# Fitting a helical minibinder to a peroxiredoxin surface

How can a small protein cover a surface where oily side chains lie among lysines and the polar backbone of a strand? Nonpolar groups gain from leaving water, while polar groups need new partners if they are buried. Here the surface belongs to a predicted peroxiredoxin, and the binder has 66 residues.

The target sequence, possibly one domain of the protein: MTTHYDYVGTIFENETNPNKPTVAFTLANKVLEKGYSATILLMVDAVSLAIPGKVDNIDIGTPFGGLKALQEAFIEKGGKILVCKACMVHNKITPEQIDSRFDIIDGGEVIDLIMNAKGSLQIS

The starting binder: QSLSEATRAANTQAELDILVDLILSGRASQAQVQRLAELFLDYLDNGGSEEAFDEFMRALREIESS

The two are predicted to dock like this:
């Protein structure tokens, strides 16, 4: 069954390029604030952001909020964070290591999400 | 000529709001939205330069005039 979100934001980089995950969550929060559904998809190096504690100290400064706060706000507003299964395997990250609020998806599910969204953005 | 901090913050918020609106409205193609996002990220990487902001606004005007 195909899950539908109005917006899909895809992140490929982790704390080594903190502007990108920060912008991705900022945009996704704005989508939720407008009353649309949104998901953030973690791919490639960004899958490491799913490990609890990884986002806690990422803060690029005003006018942005800290990444931890942005992520918590996103989840509280009903946003969903999804983690690429193949990318977890490649990075040797197991389901037990990631935040239990995040869901693991495969490549077919990624394609379905993007193709069915009203809009999407790859933050790379 | 660098922009003041207050102007850069306002420009940053304006660009983010524009991106969200274009994404959700369907008025811009996927390629156009991706390009605007890349220009926004370049703007951030360059400290909010007036040149990068102007490039973003030029690309936006091209979308709005099409």
């Amino acid at each position: 069954m195909t899950t539908h979100y109005d917006y899909v934001g895809t992140i490929f980089e982790n704390e080594t390029n903190p502007n990108k995950p920060t912008v991705a969550f900022t945009l996704a929060n704005k989508v939720l604030e407008k009353g649309y559904s949104a998901t953030i998809l973690l791919m490639v190096d960004a899958v490491s952001l799913a490990i609890p504690g990884k986002v806690d100290n990422i803060d690029i400064g005003t006018p942005f909020g800290g990444l931890k706060a942005l992520q918590e706000a996103f989840i509280e507003k009903g946003g969903k964070i999804l983690v690429c299964k193949a990318c977890m395997v490649h990075n040797k990250i197991t389901p037990e290591q990631i935040d239990s609020r995040f869901d693991i998806i495969d490549g077919g599910e990624v394609i379905d999400l993007i193709m069915n969204a009203k809009g999407s953005l790859q933050i790379s | 000529q660098s922009l003041s901090e207050a102007t850069r913050a306002a420009n940053t918020q304006a660009e983010l709001d524009i991106l969200v609106d274009l994404i959700l409205s369907g008025r811009a193609s996927q390629a156009q939205v991706q390009r605007l996002a890349e220009l926004f990220l370049d703007y951030l990487d360059n400290g909010g330069s007036e040149e990068a902001f102007d490039e973003f606004m030029r690309a936006l005007r091209e979308i709005e005039s099409s």

All structures and changes in binding described here come from computation, not experiment.

In the starting model, binder helix 1 runs from the target's P63 and F64 loop, along the helix bearing L27 and K30, to Y36. Binder helix 2 meets the target's strand around L121 and its helical residues N19 and V23. Each trial mutates the parent sequence, meaning the best design so far, and is compared with it.

## Trial 1

What happens when L24T puts a smaller, more polar residue in helix 1?

The modelled interface improves, and L24T enters the parent sequence. Leucine rests against target V31, K34 and Y36, whereas threonine reaches only K34 and Y36. Other contacts also lapse, including the salt bridge from binder D17 to target K30, so the contacts do not explain the gain.

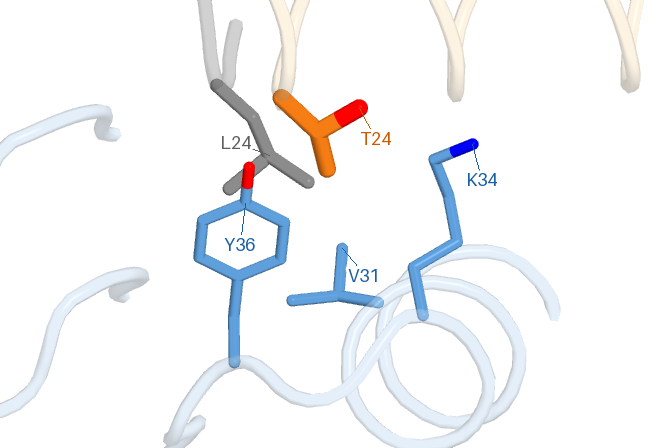
L24T beside target V31, K34 and Y36, with the old side chain gray, the new one orange and target residues blue. Each close-up shows one of several predicted models, with close polar atoms joined by dashes; some don't hold up in repeat predictions, and the text doesn't count them.

## Trial 2

How does helix 2 respond to Q34L and L44K?

The pair is predicted to be very harmful and is dropped. In the parent, Q34 hydrogen-bonds to the backbone of target Q122, and L44 lies against target F64. The variant cannot be placed reliably. Leucine's side chain cannot form that bond, and lysine brings charge to a nonpolar contact, so either could be responsible.

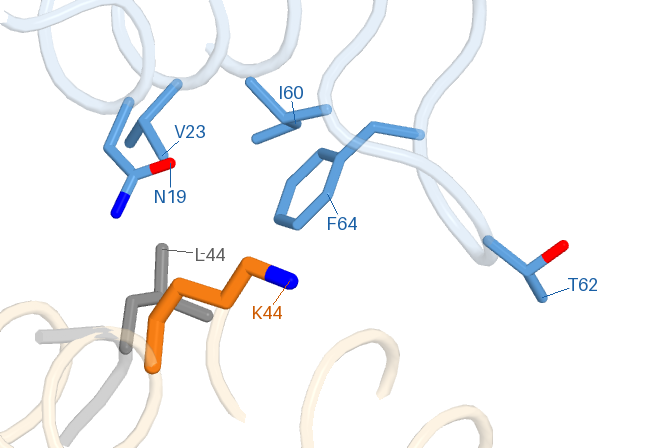
L44K with target N19, V23 and F64.

## Trial 3

What follows from two nonpolar swaps in helix 1, L16M and I23V?

Together they are predicted to be helpful, and both are kept. M16 retains leucine's contacts with target T26, K30 and F64 and adds L27, perhaps because its unbranched chain bends more freely. V23 stays on target Y7 but trades L121 for G119 and S120. Binder Q13 and D17 regain polar links to target K30, although a few packing contacts disappear elsewhere. Neither mutation can take the credit alone.

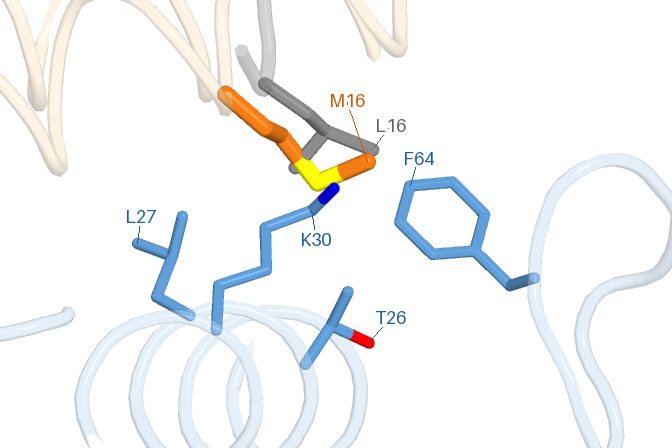
L16M among target T26, L27, K30 and F64.

## Trial 4

What do Q30H, A37L and L41F do for helix 2?

They improve the modelled interface, and all three join the parent sequence. H30 hydrogen-bonds to target Q122, replacing glutamine's bond to the S120 backbone. L37 extends alanine's contact with target L121 to I123, and F41 adds target N19 to leucine's K20, V23 and I123. Larger side chains plausibly fill the space between the target's helix and strand, though their separate contributions are unknown.

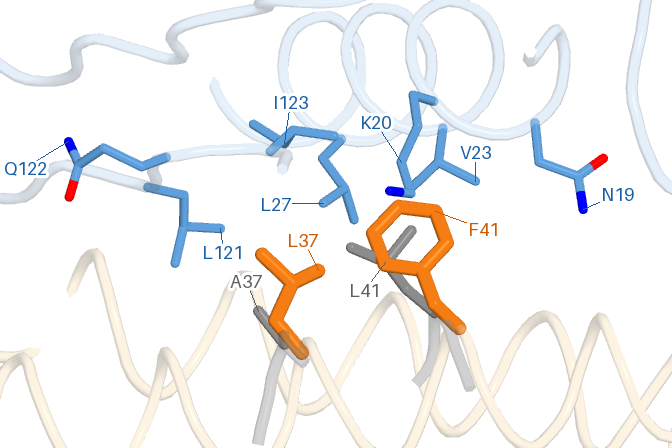
L41F and A37L with target N19, K20, V23, L121 and I123.

## Trial 5

How does helix 1 fare with R8F, Q13E and T24L?

The combination is predicted to be harmless but no better, so the parent sequence stands. F8 reaches target P63, where arginine has no lasting contact. E13 turns a hydrogen bond with target K30 into a salt bridge, and L24 adds target K34 to V31 and Y36. Extra contacts need not make a better design.

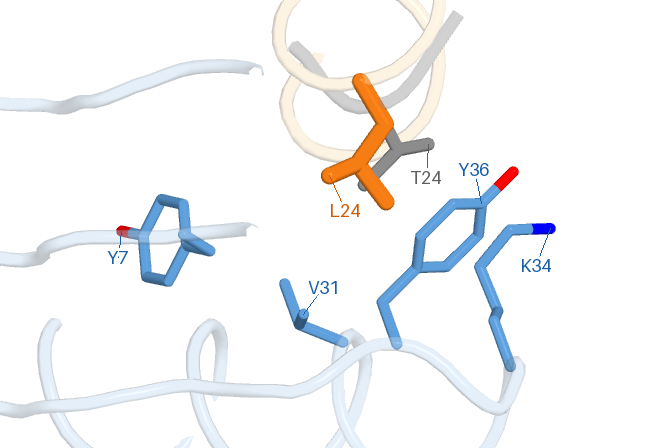
T24L with target Y7, V31, K34 and Y36.

## Trial 6

What if T12F in helix 1 accompanies L37A and F41N in helix 2?

The modelled interface deteriorates sharply, and the set is discarded. No dependable arrangement emerges. The helix 2 mutations remove nonpolar bulk that covers target V23, L121 and I123, while phenylalanine may crowd target P63 and F64, where T12 sits. Earlier designs manage with A37, so that reversal alone seems an unlikely explanation.

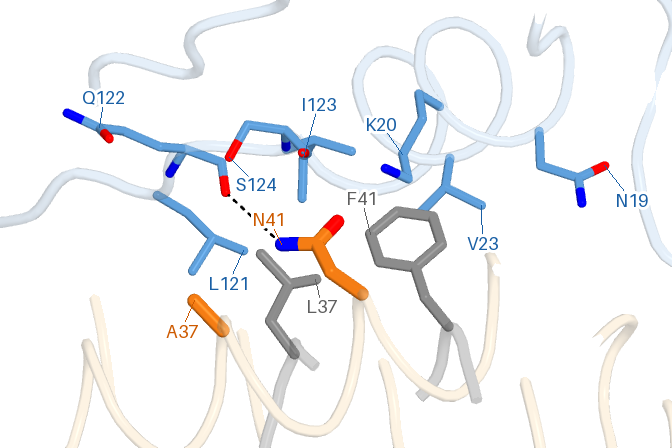
F41N and L37A with target N19, K20, V23, L121 and I123.

## Trial 7

What comes of adding rings to helix 2 through V33F and L44H?

The prediction is that they are very harmful, and neither is kept. F33 still meets target L121 and H44 still meets target F64, but binder Q34 loses its packing against target L121 and Q122. Phenylalanine may crowd its neighbour, or histidine may be too polar to replace leucine.

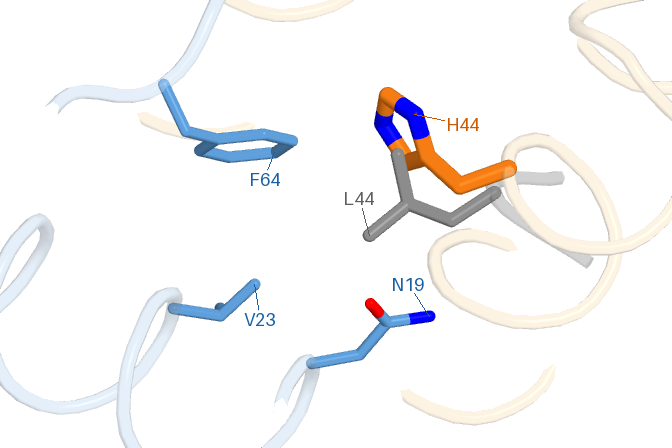
L44H near target N19, V23 and F64.

## Trial 8

Does T24L matter on its own?

It is predicted to be neutral, and T24 stays. Both side chains touch target V31 and Y36 here. Threonine's advantage in trial 1 therefore seems to depend on the surrounding sequence, which has since changed, including at neighbouring binder position 23.

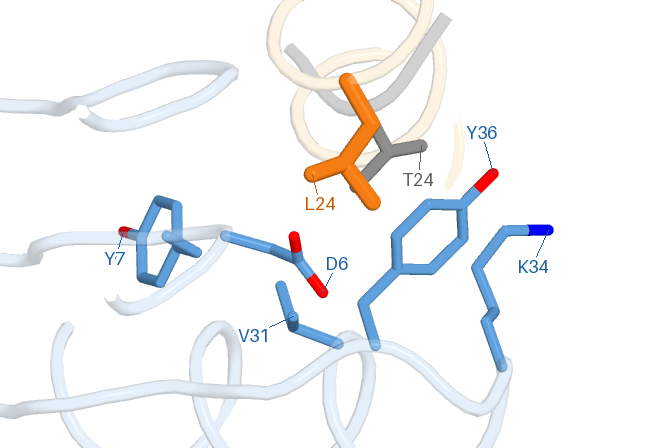
T24L alongside target Y7, V31, K34 and Y36.

## Trial 9

How does the middle of helix 1 take M16Q, V20T and D21T?

These mutations are predicted to be severely harmful and are left behind. The model finds no trustworthy placement. In the parent, M16 and V20 both cover target L27 and K30, while D21 only grazes target K34. Making two central packing residues polar is the likeliest cause, although extra threonines may also weaken the helix.

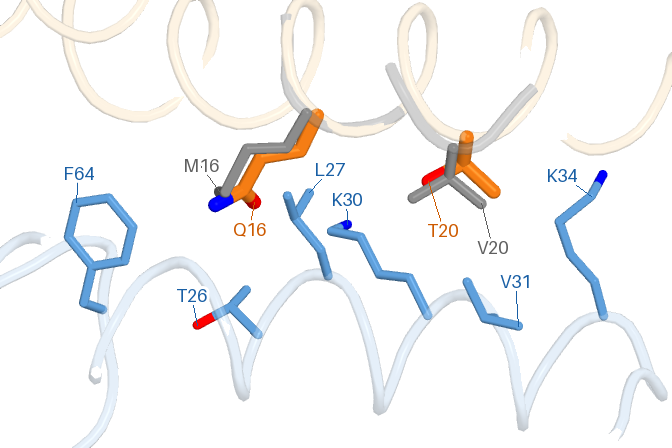
M16Q and V20T, overlaid on the parent's pose, with target L27, K30, V31 and F64.

## Trial 10

What does the charge introduced by Q13E accomplish alone?

The modelled interface is about as good as before, so Q13 remains. Its hydrogen bond to target K30 again becomes a salt bridge. Binder D17 already pairs with that lysine, and a second carboxylate may gain little beyond the cost of shedding water.

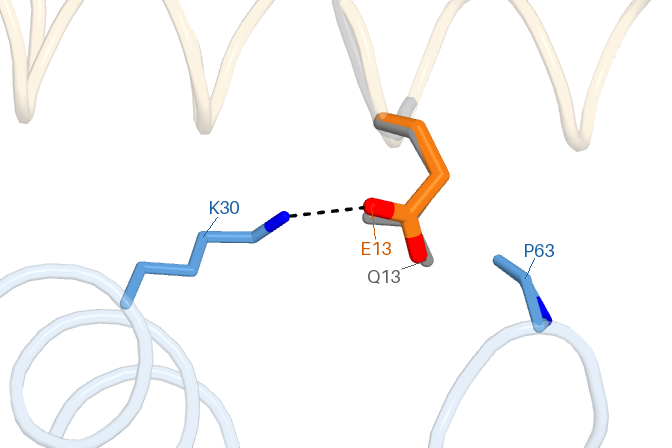
Q13E beside target K30 and P63.

## Trial 11

What is the effect of E5P, near the start of helix 1?

It is predicted to be harmless, without earning a place in the parent sequence. Neither residue holds a contact with the target. Proline is often tolerated in a helix's first turn, where its missing backbone hydrogen is not needed, and that may apply here.

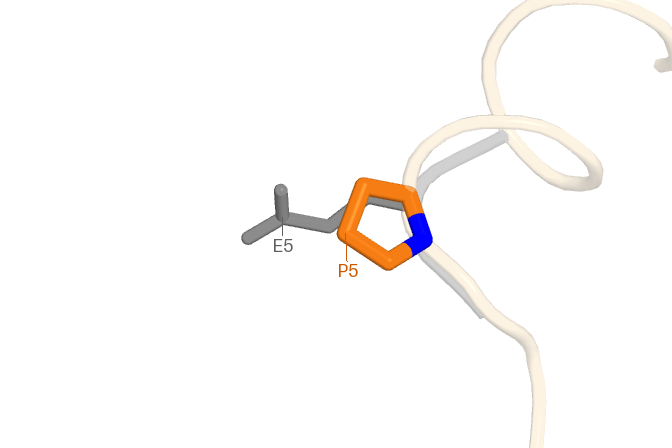
E5P, with no target residue near enough to draw.

## Trial 12

How do Q13L and M16F in helix 1 combine with F41I in helix 2?

The modelled interface deteriorates greatly, and the parent sequence is retained. L13 touches target P63 but gives up the hydrogen bond to K30. F16 adds target V23 to methionine's contacts, while binder V20 loses target L27. I41 keeps only target V23, abandoning N19, K20 and I123. That lost coverage is a plausible cause, but the trial does not isolate it.

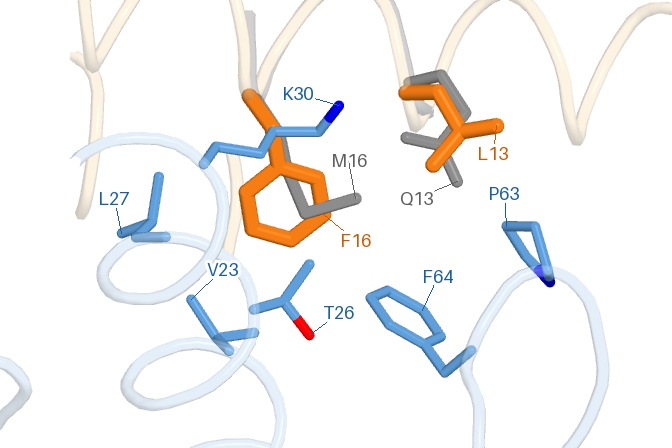
M16F and Q13L with target V23, L27, K30, P63 and F64.

## Trial 13

What changes when helix 1 carries R8F and T12S?

The predicted effect is neutral, and neither is adopted. F8 again gains contact with target P63, while serine only brushes P63 and F64, against which threonine sits snugly. The gain and loss may cancel, or both may matter little.

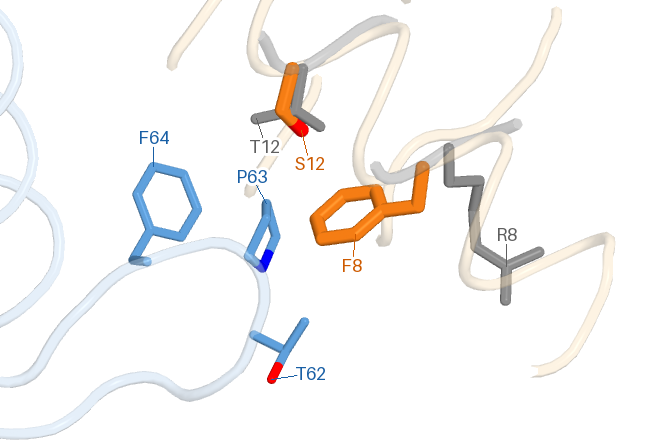
T12S and R8F by target T62, P63 and F64.

## Trial 14

Where do L37P and F40G leave helix 2?

Their predicted effect is very harmful, so both are rejected. The binder has no convincing position on the target. The parent's L37 covers target L121 and I123, and its F40 covers target V23. Proline and glycine remove much of that bulk and both tend to destabilize helices, so packing and folding may suffer together.

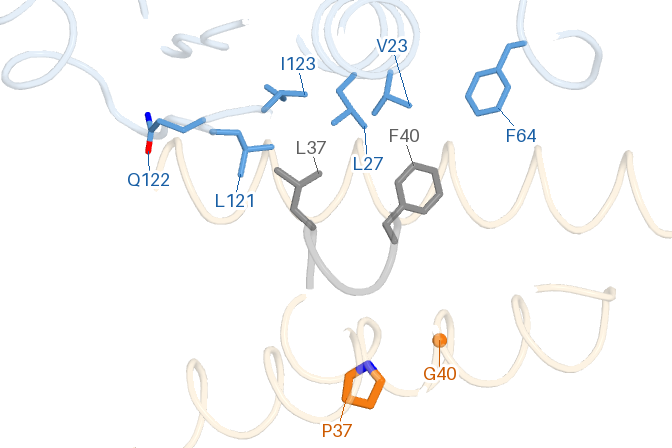
L37P and F40G, overlaid on the parent's pose, with target V23, L121 and I123.

## Trial 15

Does moving a side-chain branch with L19I make a difference?

The mutation is predicted to be harmless, with no gain, and L19 stays. Leucine has no persistent target contact from this helix 1 position, and isoleucine merely skims target L27 and L121, probably too lightly to matter.

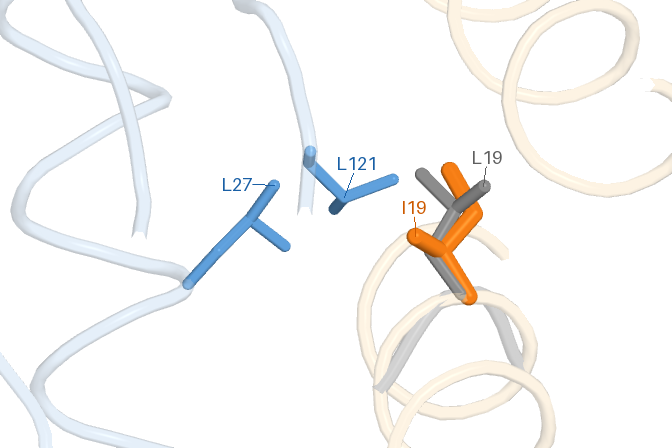
L19I near target L27 and L121.

## Trial 16

How does helix 1 respond to A9P?

The modelled interface deteriorates, and alanine is retained. Its contact with target P63 vanishes, as does that of binder T12, although binder L19 gains target L27. Position 9 lies about a turn deeper into the helix than position 5, so proline may distort the stretch facing the target loop.

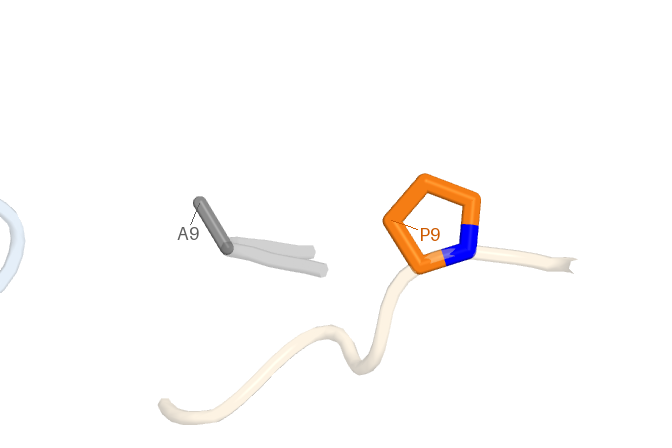
A9P, with the parent overlaid on the new pose and no target residue near enough to draw.

## Trial 17

What results from L19V and V23M in helix 1 with L37K in helix 2?

The trio is predicted to be highly harmful and is set aside. No reliable complex is obtained. Lysine would put charge where L37 meets target L121 and I123, and methionine may overfill the spot that binder V23 occupies against target Y7 and G119 to L121. L19 has no regular contact to lose, though valine could weaken its helix.

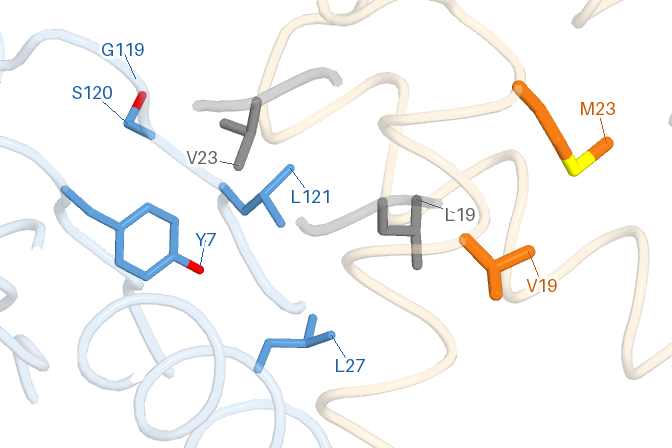
V23M and L19V, overlaid on the parent's pose, with target Y7, L27, G119, S120 and L121.

## Trial 18

What does a longer side chain in helix 1, V20M, bring?

It is predicted to be harmful, so valine stays. V20 fits against target L27, K30, V31 and K34, whereas methionine exchanges V31 and K34 for L121. Binder V23 also loses target S120, and binder T24 loses target V31, suggesting that the extra length displaces its neighbours.

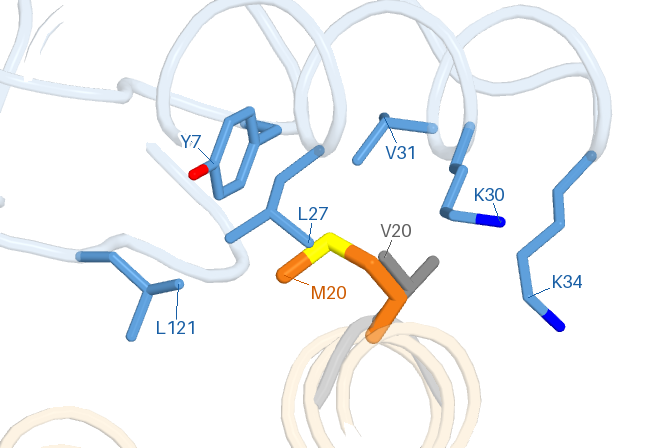
V20M among target L27, K30, V31, K34 and L121.

## What this target asks of a binder

The best design comes from trial 4 and carries L16M, I23V, L24T, Q30H, A37L and L41F. Its interface is modelled with confidence and is predicted to be far better than the starting one.

Its sequence: QSLSEATRAANTQAEMDILVDLVTSGRASHAQVQRLLELFFDYLDNGGSEEAFDEFMRALREIESS

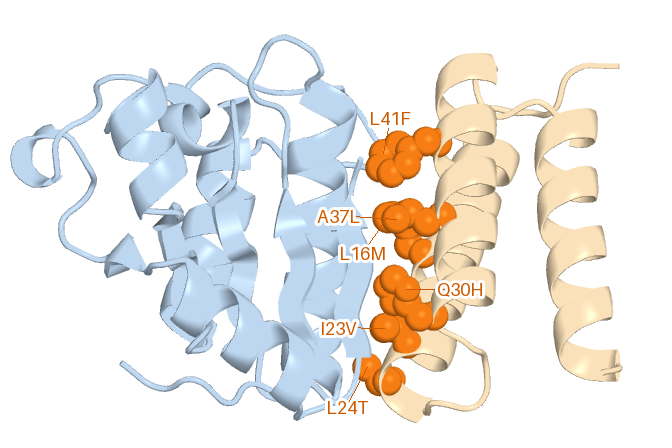
The whole final complex, with the target pale blue, the binder pale orange and side chains that differ from the start as orange spheres.

On binder helix 1, the predictions favor nonpolar residues of carefully matched size: flexible methionine at 16 between target L27 and F64, compact valine at 20 against target V31, and valine at 23 beside the target strand. On helix 2, they favor leucine at 37 over target L121 and I123, phenylalanine at 41 across target N19, K20, V23 and I123, and leucine at 44 on target F64. Except at position 20, these preferences rest on grouped mutations.

Around that core, the favored design pairs binder Q13 and D17 with target K30, and binder H30 and Q34 with target Q122. Binder positions 5, 8, 19 and 24 allow some variation, but added contacts at the margins bring no evident benefit. The predictions argue against polar or charged replacements in the core, a longer side chain at 20, and helix-breaking residues within the stretches that meet the target.